Client: Here are the two sequences. The target is a VRR-NUC domain-containing protein from Pseudomonadota, possibly just one domain of it: MMTVEKDIEKYLIKRAKEIGALVRKCQWVGHNHCPDRILMLPHMTLWVEVKAPKQKPRAGQQREHERMRQHGQWVTVVASRADVDCLIAKLNDSES

The starting binder is a nanobody of 112 residues: EVQLVESGGGLVQAGGSLRLSCVASGITDFRGWTAWYRQPPGNERDWVATILRALTQYADSVKGRFTVSRDNAKNTLYLQMNSLEPEDTATYYCWDRDRKIWGQGTLVTVSS

Computed backbone of the complex, before any changes:
Amino acid sequence: MMTVEKDIEKYLIKRAKEIGALVRKCQWVGHNHCPDRILMLPHMTLWVEVKAPKQKPRAGQQREHERMRQHGQWVTVVASRADVDCLIAKLNDSES
Amino acid sequence: EVQLVESGGGLVQAGGSLRLSCVASGITDFRGWTAWYRQPPGNERDWVATILRALTQYADSVKGRFTVSRDNAKNTLYLQMNSLEPEDTATYYCWDRDRKIWGQGTLVTVSS
Repeated sequence: MMTVEKDIEKYLIKRAKEIGALVRKCQWVGHNHCPDRILMLPHMTLWVEVKAPKQKPRAGQQREHERMRQHGQWVTVVASRADVDCLIAKLNDSES
Repeated sequence: EVQLVESGGGLVQAGGSLRLSCVASGITDFRGWTAWYRQPPGNERDWVATILRALTQYADSVKGRFTVSRDNAKNTLYLQMNSLEPEDTATYYCWDRDRKIWGQGTLVTVSS
């Protein structure tokens, strides 16, 4: 049975592939709180954390995400199919 | 050759607003990876916000209060700063990642 979080993640993968992204699941070796997915596009790479609706990244994840952003990474959170659609729209606009 | 010139800095009371501008001259494409940094007195230069085409991202310390935007017709990058706090006091710099150039900076002082 697919959880709501896994449904959102599958939708993210589908939509990202439609705009030409290479999508990979990520995990740090020796560290905690790696974002779930990396999306690689010709002009940028972004990291996406997937959460169930109304859930936010835990405090440790928030700290890691901020650290990553401070090092020039794009880190975003999606918690719904609508969030995914919004993200994809922004990525398509960047490609124009 | 591209040059970046920041403006709009000044003295403002806490809770106030300012809009900073970064004008690029000699530009052929000012839609690339550009960012705002700030250097508080006696401290290191800190990242504030980044814009790449339509995508934006903010440091946690300014999220919800600052907005980065771009006017392509004017080759200008903006930083709208609302709900300013004394800790926002710094020299603000515009950065073009692709060209690896900084502007000269504009000073923002927020008084309590």

Where does it sit on the target?

Consultant: Everything I say about structures and binding comes from computation, not measurement. Numbering is sequential along each chain and follows no antibody scheme.

The site combines the target's strand residues M44, W74 and V75, helical residues including E66, R69, Q70, K90 and L91, and nearby loops. The binder's W33 in CDR1 and T50, L52, L55 and Q57 in CDR2 surround target W74, while its framework residues W47 and D60 meet the helix bearing R69. Each variant is compared with the incumbent, the best design so far.

Client: What does L55I do in the binder's CDR2?

Consultant: It is predicted to be damaging. The leucine rests against target M44, W74, K90 and L91, a largely hydrophobic patch, and with isoleucine the complex has no reliable placement. Isoleucine is just as nonpolar but branches at the beta carbon, next to the backbone, so shape is the likely problem.

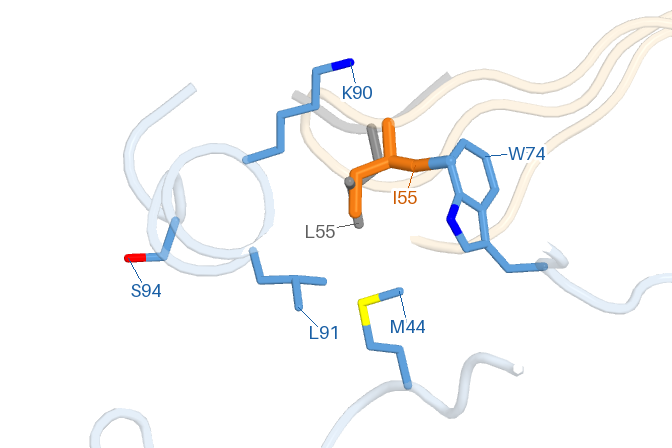
L55I beside target M44, W74, K90 and L91, with the old side chain in gray, the new one in orange and target residues in blue. In every panel, a dashed line is a polar contact in that particular model; only those that persist from model to model count as bonds in the text.

Client: And R53Y, in the same loop?

Consultant: Predicted binding is essentially unchanged. The arginine touches target S94. Tyrosine keeps that contact and adds H43, while binder A54 comes against target K90. These additions bring no clear benefit, so the incumbent keeps its arginine.

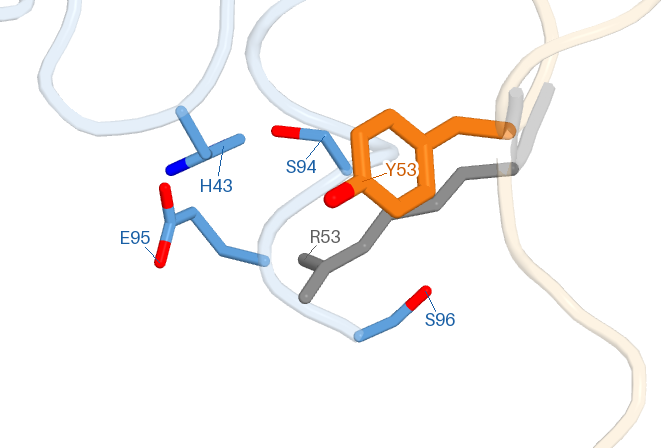
R53Y with target H43, S94, E95 and S96.

Client: How does L55Q fare?

Consultant: It comes out behind in the prediction. Leucine's fit against target M44, W74, K90 and L91 gives way to an uncertain docking arrangement. Glutamine has enough reach, but its polar amide is probably a poor partner for this greasy surface.

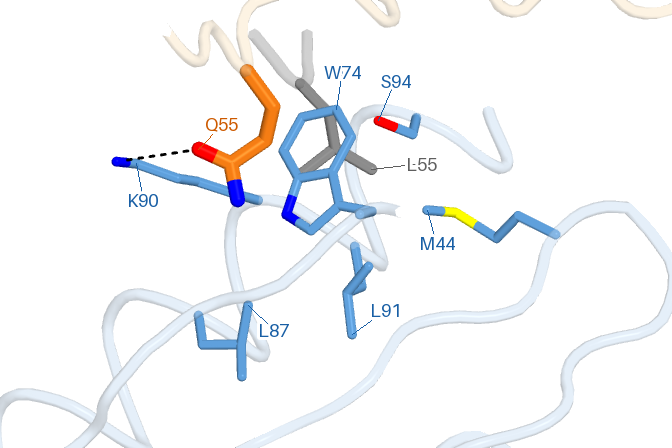
L55Q with target M44, W74, L87, K90 and L91.

Client: What about W33Y in CDR1?

Consultant: Predicted binding is weaker. The binder's tryptophan leans on target W74, whereas the tyrosine variant cannot be placed with confidence. That leaves no new contacts to interpret, but simply keeping an aromatic ring here is evidently not enough.

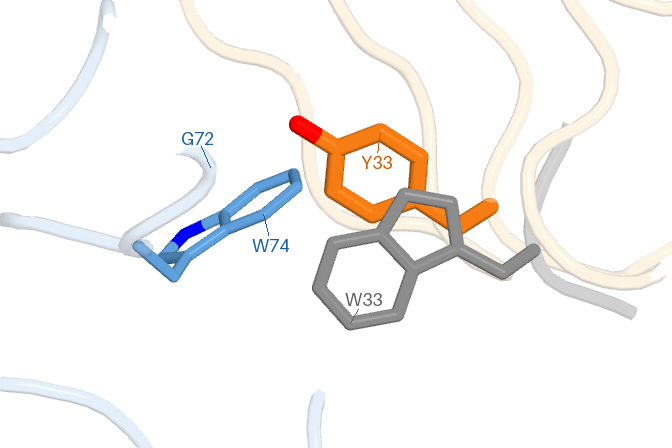
W33Y with target G72 and W74.

Client: And W33E?

Consultant: Predicted binding is much stronger, and this variant becomes the incumbent. Glutamate still lies against target W74 and now also forms a hydrogen bond with it. A tryptophan's ring NH is a donor and a carboxylate is a good acceptor, so the gain plausibly comes from combining that bond with side-chain packing. Elsewhere, binder A54 gains contact with target K90, and binder R53 leaves target S94.

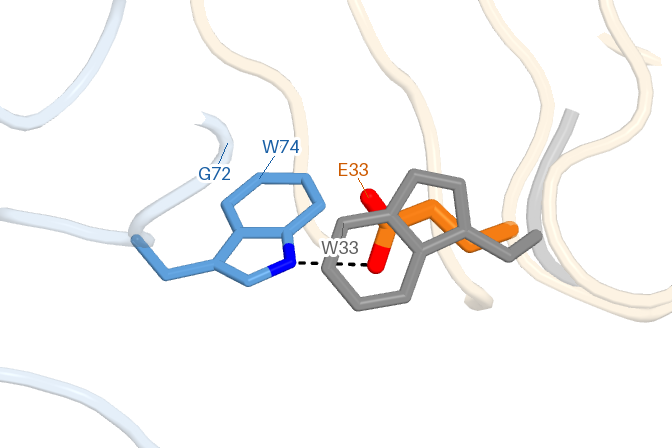
W33E with target G72 and W74.

Client: What happens with Q57F in CDR2?

Consultant: It falls far behind in the prediction. The glutamine lies against target R69 and W74 and hydrogen bonds to the backbone of Q73 and V75. With phenylalanine, no dependable binding position emerges. An amide can both donate and accept hydrogen bonds, which suits exposed backbone, and a phenyl ring cannot replace them. That probably removes an anchor.

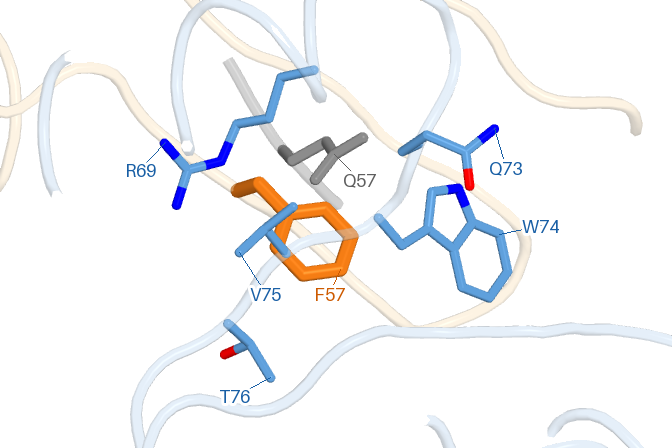
Q57F with target R69, Q73, W74, V75 and T76.

Client: How about E33D/A54G together?

Consultant: The pair is predicted to be damaging. Aspartate keeps the hydrogen bond to target W74 but, being a carbon shorter, loses the packing against it. Glycine only grazes target K90, where alanine made firm contact, and it may also loosen the loop. Either substitution, or both, could be responsible.

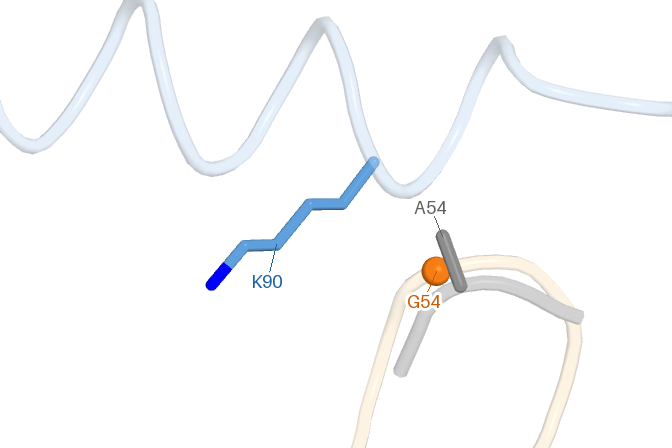
The A54G substitution of E33D/A54G, with target K90.

Client: And R31K/Y58R, in CDR1 and CDR2?

Consultant: These are predicted to be tolerated, and the incumbent stays. Binder R31 touches target S96, while lysine finds no lasting partner. At position 58, tyrosine and arginine alike only brush target E66, so the new positive charge gains no firm hold on that acid. Both positions look peripheral.

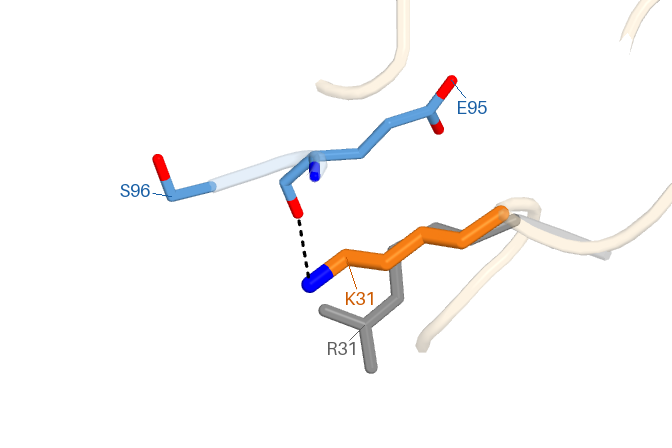
The R31K substitution of R31K/Y58R, with target E95 and S96.

Client: What does L55G do?

Consultant: Predicted binding is sharply reduced. Glycine removes the side chain that covered target M44, W74, K90 and L91, and the binder no longer settles into a trustworthy position. Lost hydrophobic burial is the likely cause, perhaps along with a floppier CDR2.

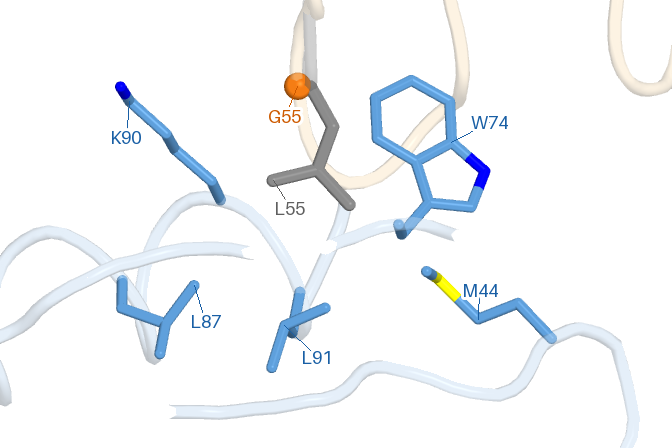
L55G, laid onto the earlier design's pose, with target M44, W74, L87, K90 and L91.

Client: And its neighbour, with T56V?

Consultant: Predicted binding stays about level, so threonine remains. Both residues only skim target W74. Valine has nearly the same shape, with a methyl in place of the hydroxyl, which suggests that the hydroxyl contributes little to the interface.

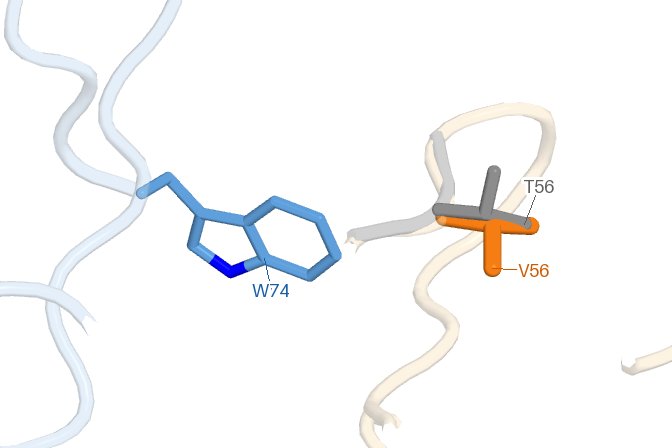
T56V with target W74.

Client: What about L52Y, also in CDR2?

Consultant: It is predicted to be advantageous and joins W33E in the incumbent. Tyrosine contacts target M44 and W74 just as leucine did, but its surroundings change. Binder R53 gains a hydrogen bond to the backbone of target L91, and binder A54 forms a backbone-to-backbone hydrogen bond with target K90. Meanwhile binder L55 gives up M44 and L91, keeping W74 and K90. My inference is that the broader ring suits the methionine and tryptophan surface and reseats the loop against the target's helix.

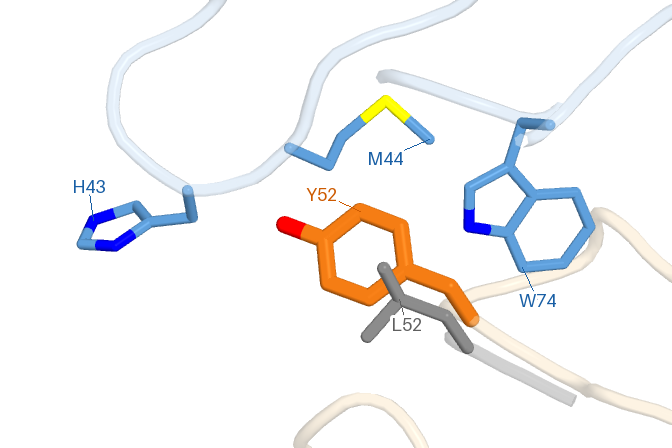
L52Y with target H43, M44 and W74.

Client: How does L55I behave with Y52 in place?

Consultant: Predicted binding is much weaker. Isoleucine touches target M44 and L91 in addition to leucine's W74 and K90, but the backbone hydrogen bond between binder A54 and target K90 disappears. Beta branching may distort the loop, in which case touching more of the patch does not mean fitting it better.

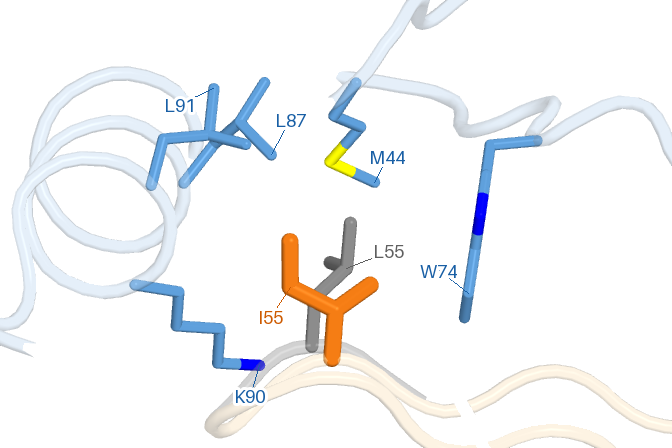
L55I in the Y52 design, with target M44, W74, L87, K90 and L91.

Client: What does R99H do in CDR3?

Consultant: It leaves predicted binding about where it was and is not adopted here. Neither arginine nor histidine makes a persistent contact with the target, so the position appears to lie outside the interface.

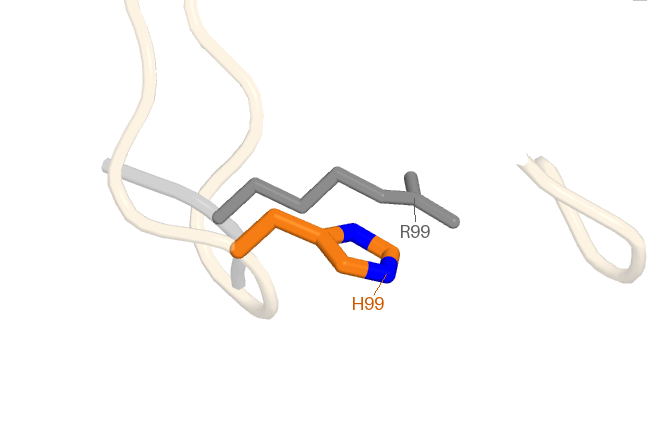
R99H, with no target residue close enough to be drawn.

Client: And L55D?

Consultant: That is predicted to be severely damaging. Leucine sits against target W74 and K90, while the aspartate variant has no well-defined bound arrangement. The nearby lysine might seem to invite an acid, but much of a lysine is hydrocarbon, and burying a short, charged side chain in this patch is probably costly.

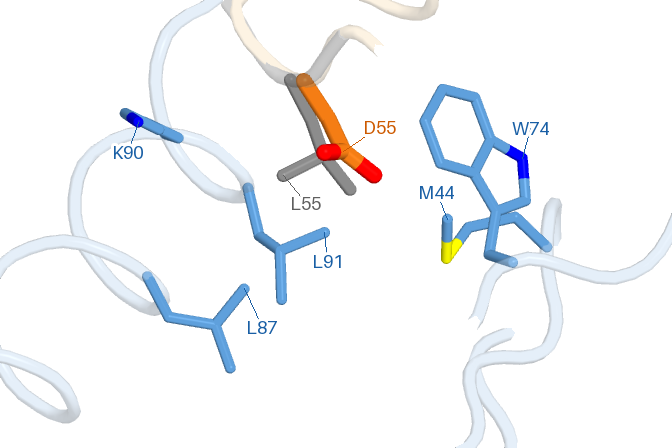
L55D, laid onto the earlier design's pose, with target M44, W74, L87, K90 and L91.

Client: How does L55V compare?

Consultant: It comes out far behind in the prediction. Valine retains target W74 and K90 and adds M44 and L91, so the contacts alone do not explain the drop. It shares isoleucine's beta branch and is shorter than leucine, which again points to a mismatch in shape.

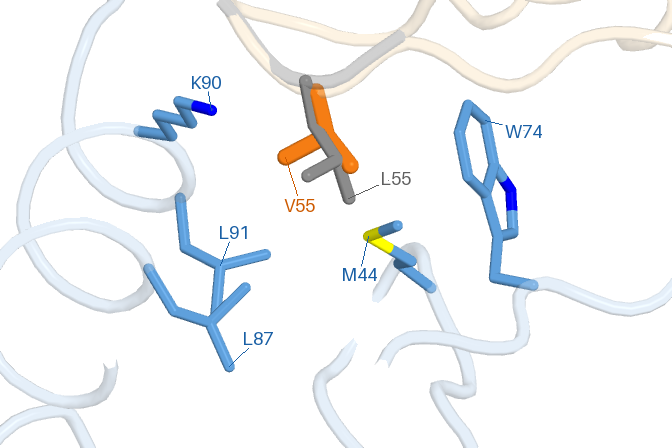
L55V with target M44, W74, L87, K90 and L91.

Client: What about L55F?

Consultant: Phenylalanine is predicted to be tolerated, with no clear gain, so leucine stays. The ring extends beyond target W74 and K90 to M44, L87 and L91, and binder Y52 gains a hydrogen bond to the backbone of target H43. In exchange, binder R53 loses its bond to target L91 and its contact with D93, and binder A54 loses its backbone bond to K90. These changes may roughly cancel. Like leucine, phenylalanine is large, hydrophobic and unbranched at the beta carbon.

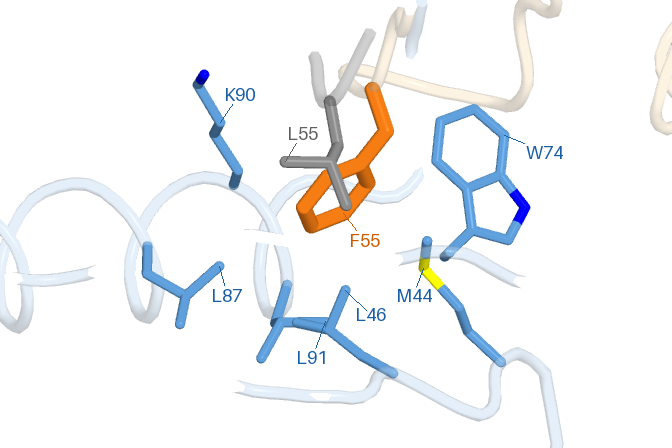
L55F with target M44, L46, W74, L87, K90 and L91.

Client: And Y58T/R99H?

Consultant: Predicted binding is improved, and both substitutions enter the incumbent. Binder Y58 only brushed target E66, and neither T58 nor H99 keeps a stable contact with the target. Elsewhere, binder Y52 gains contact with target H43 and L91, while binder R53 loses its hydrogen bond to the L91 backbone. R99H alone made no clear difference in the same background, which points to Y58T or to the combination. The effect is presumably indirect, perhaps through how CDR2 sits, but the contacts do not settle it.

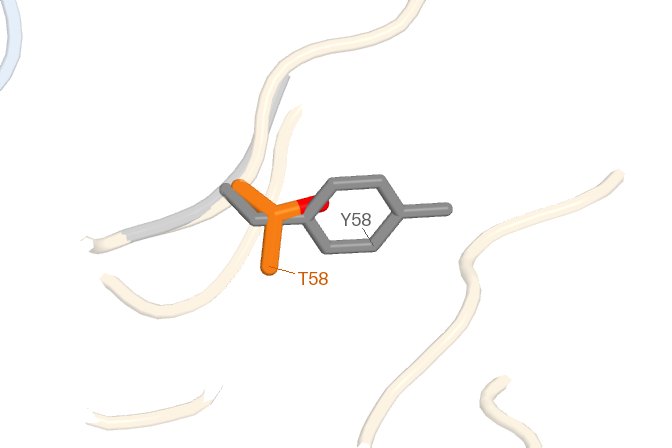
The Y58T substitution of Y58T/R99H, with no target residue close enough to be drawn.

Client: Which design is best overall?

Consultant: The one carrying W33E/L52Y/Y58T/R99H. Its predicted binding is much stronger than that of the starting nanobody, and its interface is modelled with confidence.

Its sequence is: EVQLVESGGGLVQAGGSLRLSCVASGITDFRGETAWYRQPPGNERDWVATIYRALTQTADSVKGRFTVSRDNAKNTLYLQMNSLEPEDTATYYCWDRDHKIWGQGTLVTVSS

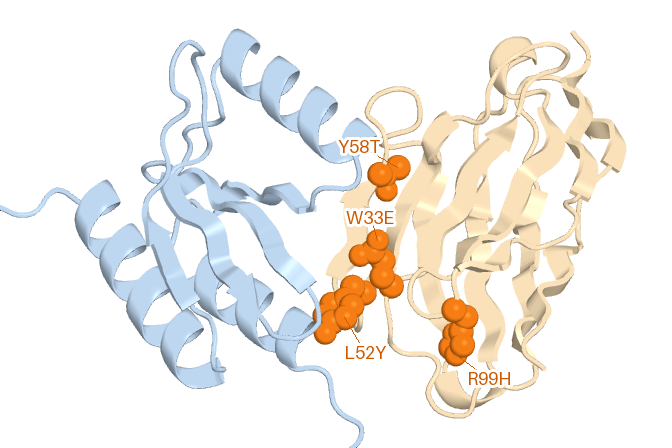
The whole final complex, with the target in pale blue, the binder in pale orange and side chains that differ from the start as orange spheres.

Client: So what does this target want from a binder?

Consultant: The predictions favor an interface built around target W74, using mainly CDR2. At binder position 33 they favor glutamate, which both hydrogen bonds to that tryptophan and lies against it, over tryptophan or tyrosine. At 52 they favor tyrosine, spanning target H43, M44, W74 and L91. At 57 they favor keeping glutamine, whose amide engages the backbone of target Q73 and V75, and avoiding phenylalanine.

Binder position 55 needs a large hydrophobic side chain against target W74, L87 and K90, with leucine and phenylalanine predicted to do about equally well. Beta-branched, polar and acidic residues are best avoided there, as is glycine. Binder A54 adds a backbone bond to target K90, and shortening it together with E33 is disfavored.

Binder W47, T50 and D60 also contact the target, but no variant tests them. Positions 31, 53, 56 and 99 look more permissive, and threonine at 58 may help indirectly. Throughout, the predictions favor side chains of the right shape and well-placed hydrogen bonds over simply touching more of the target.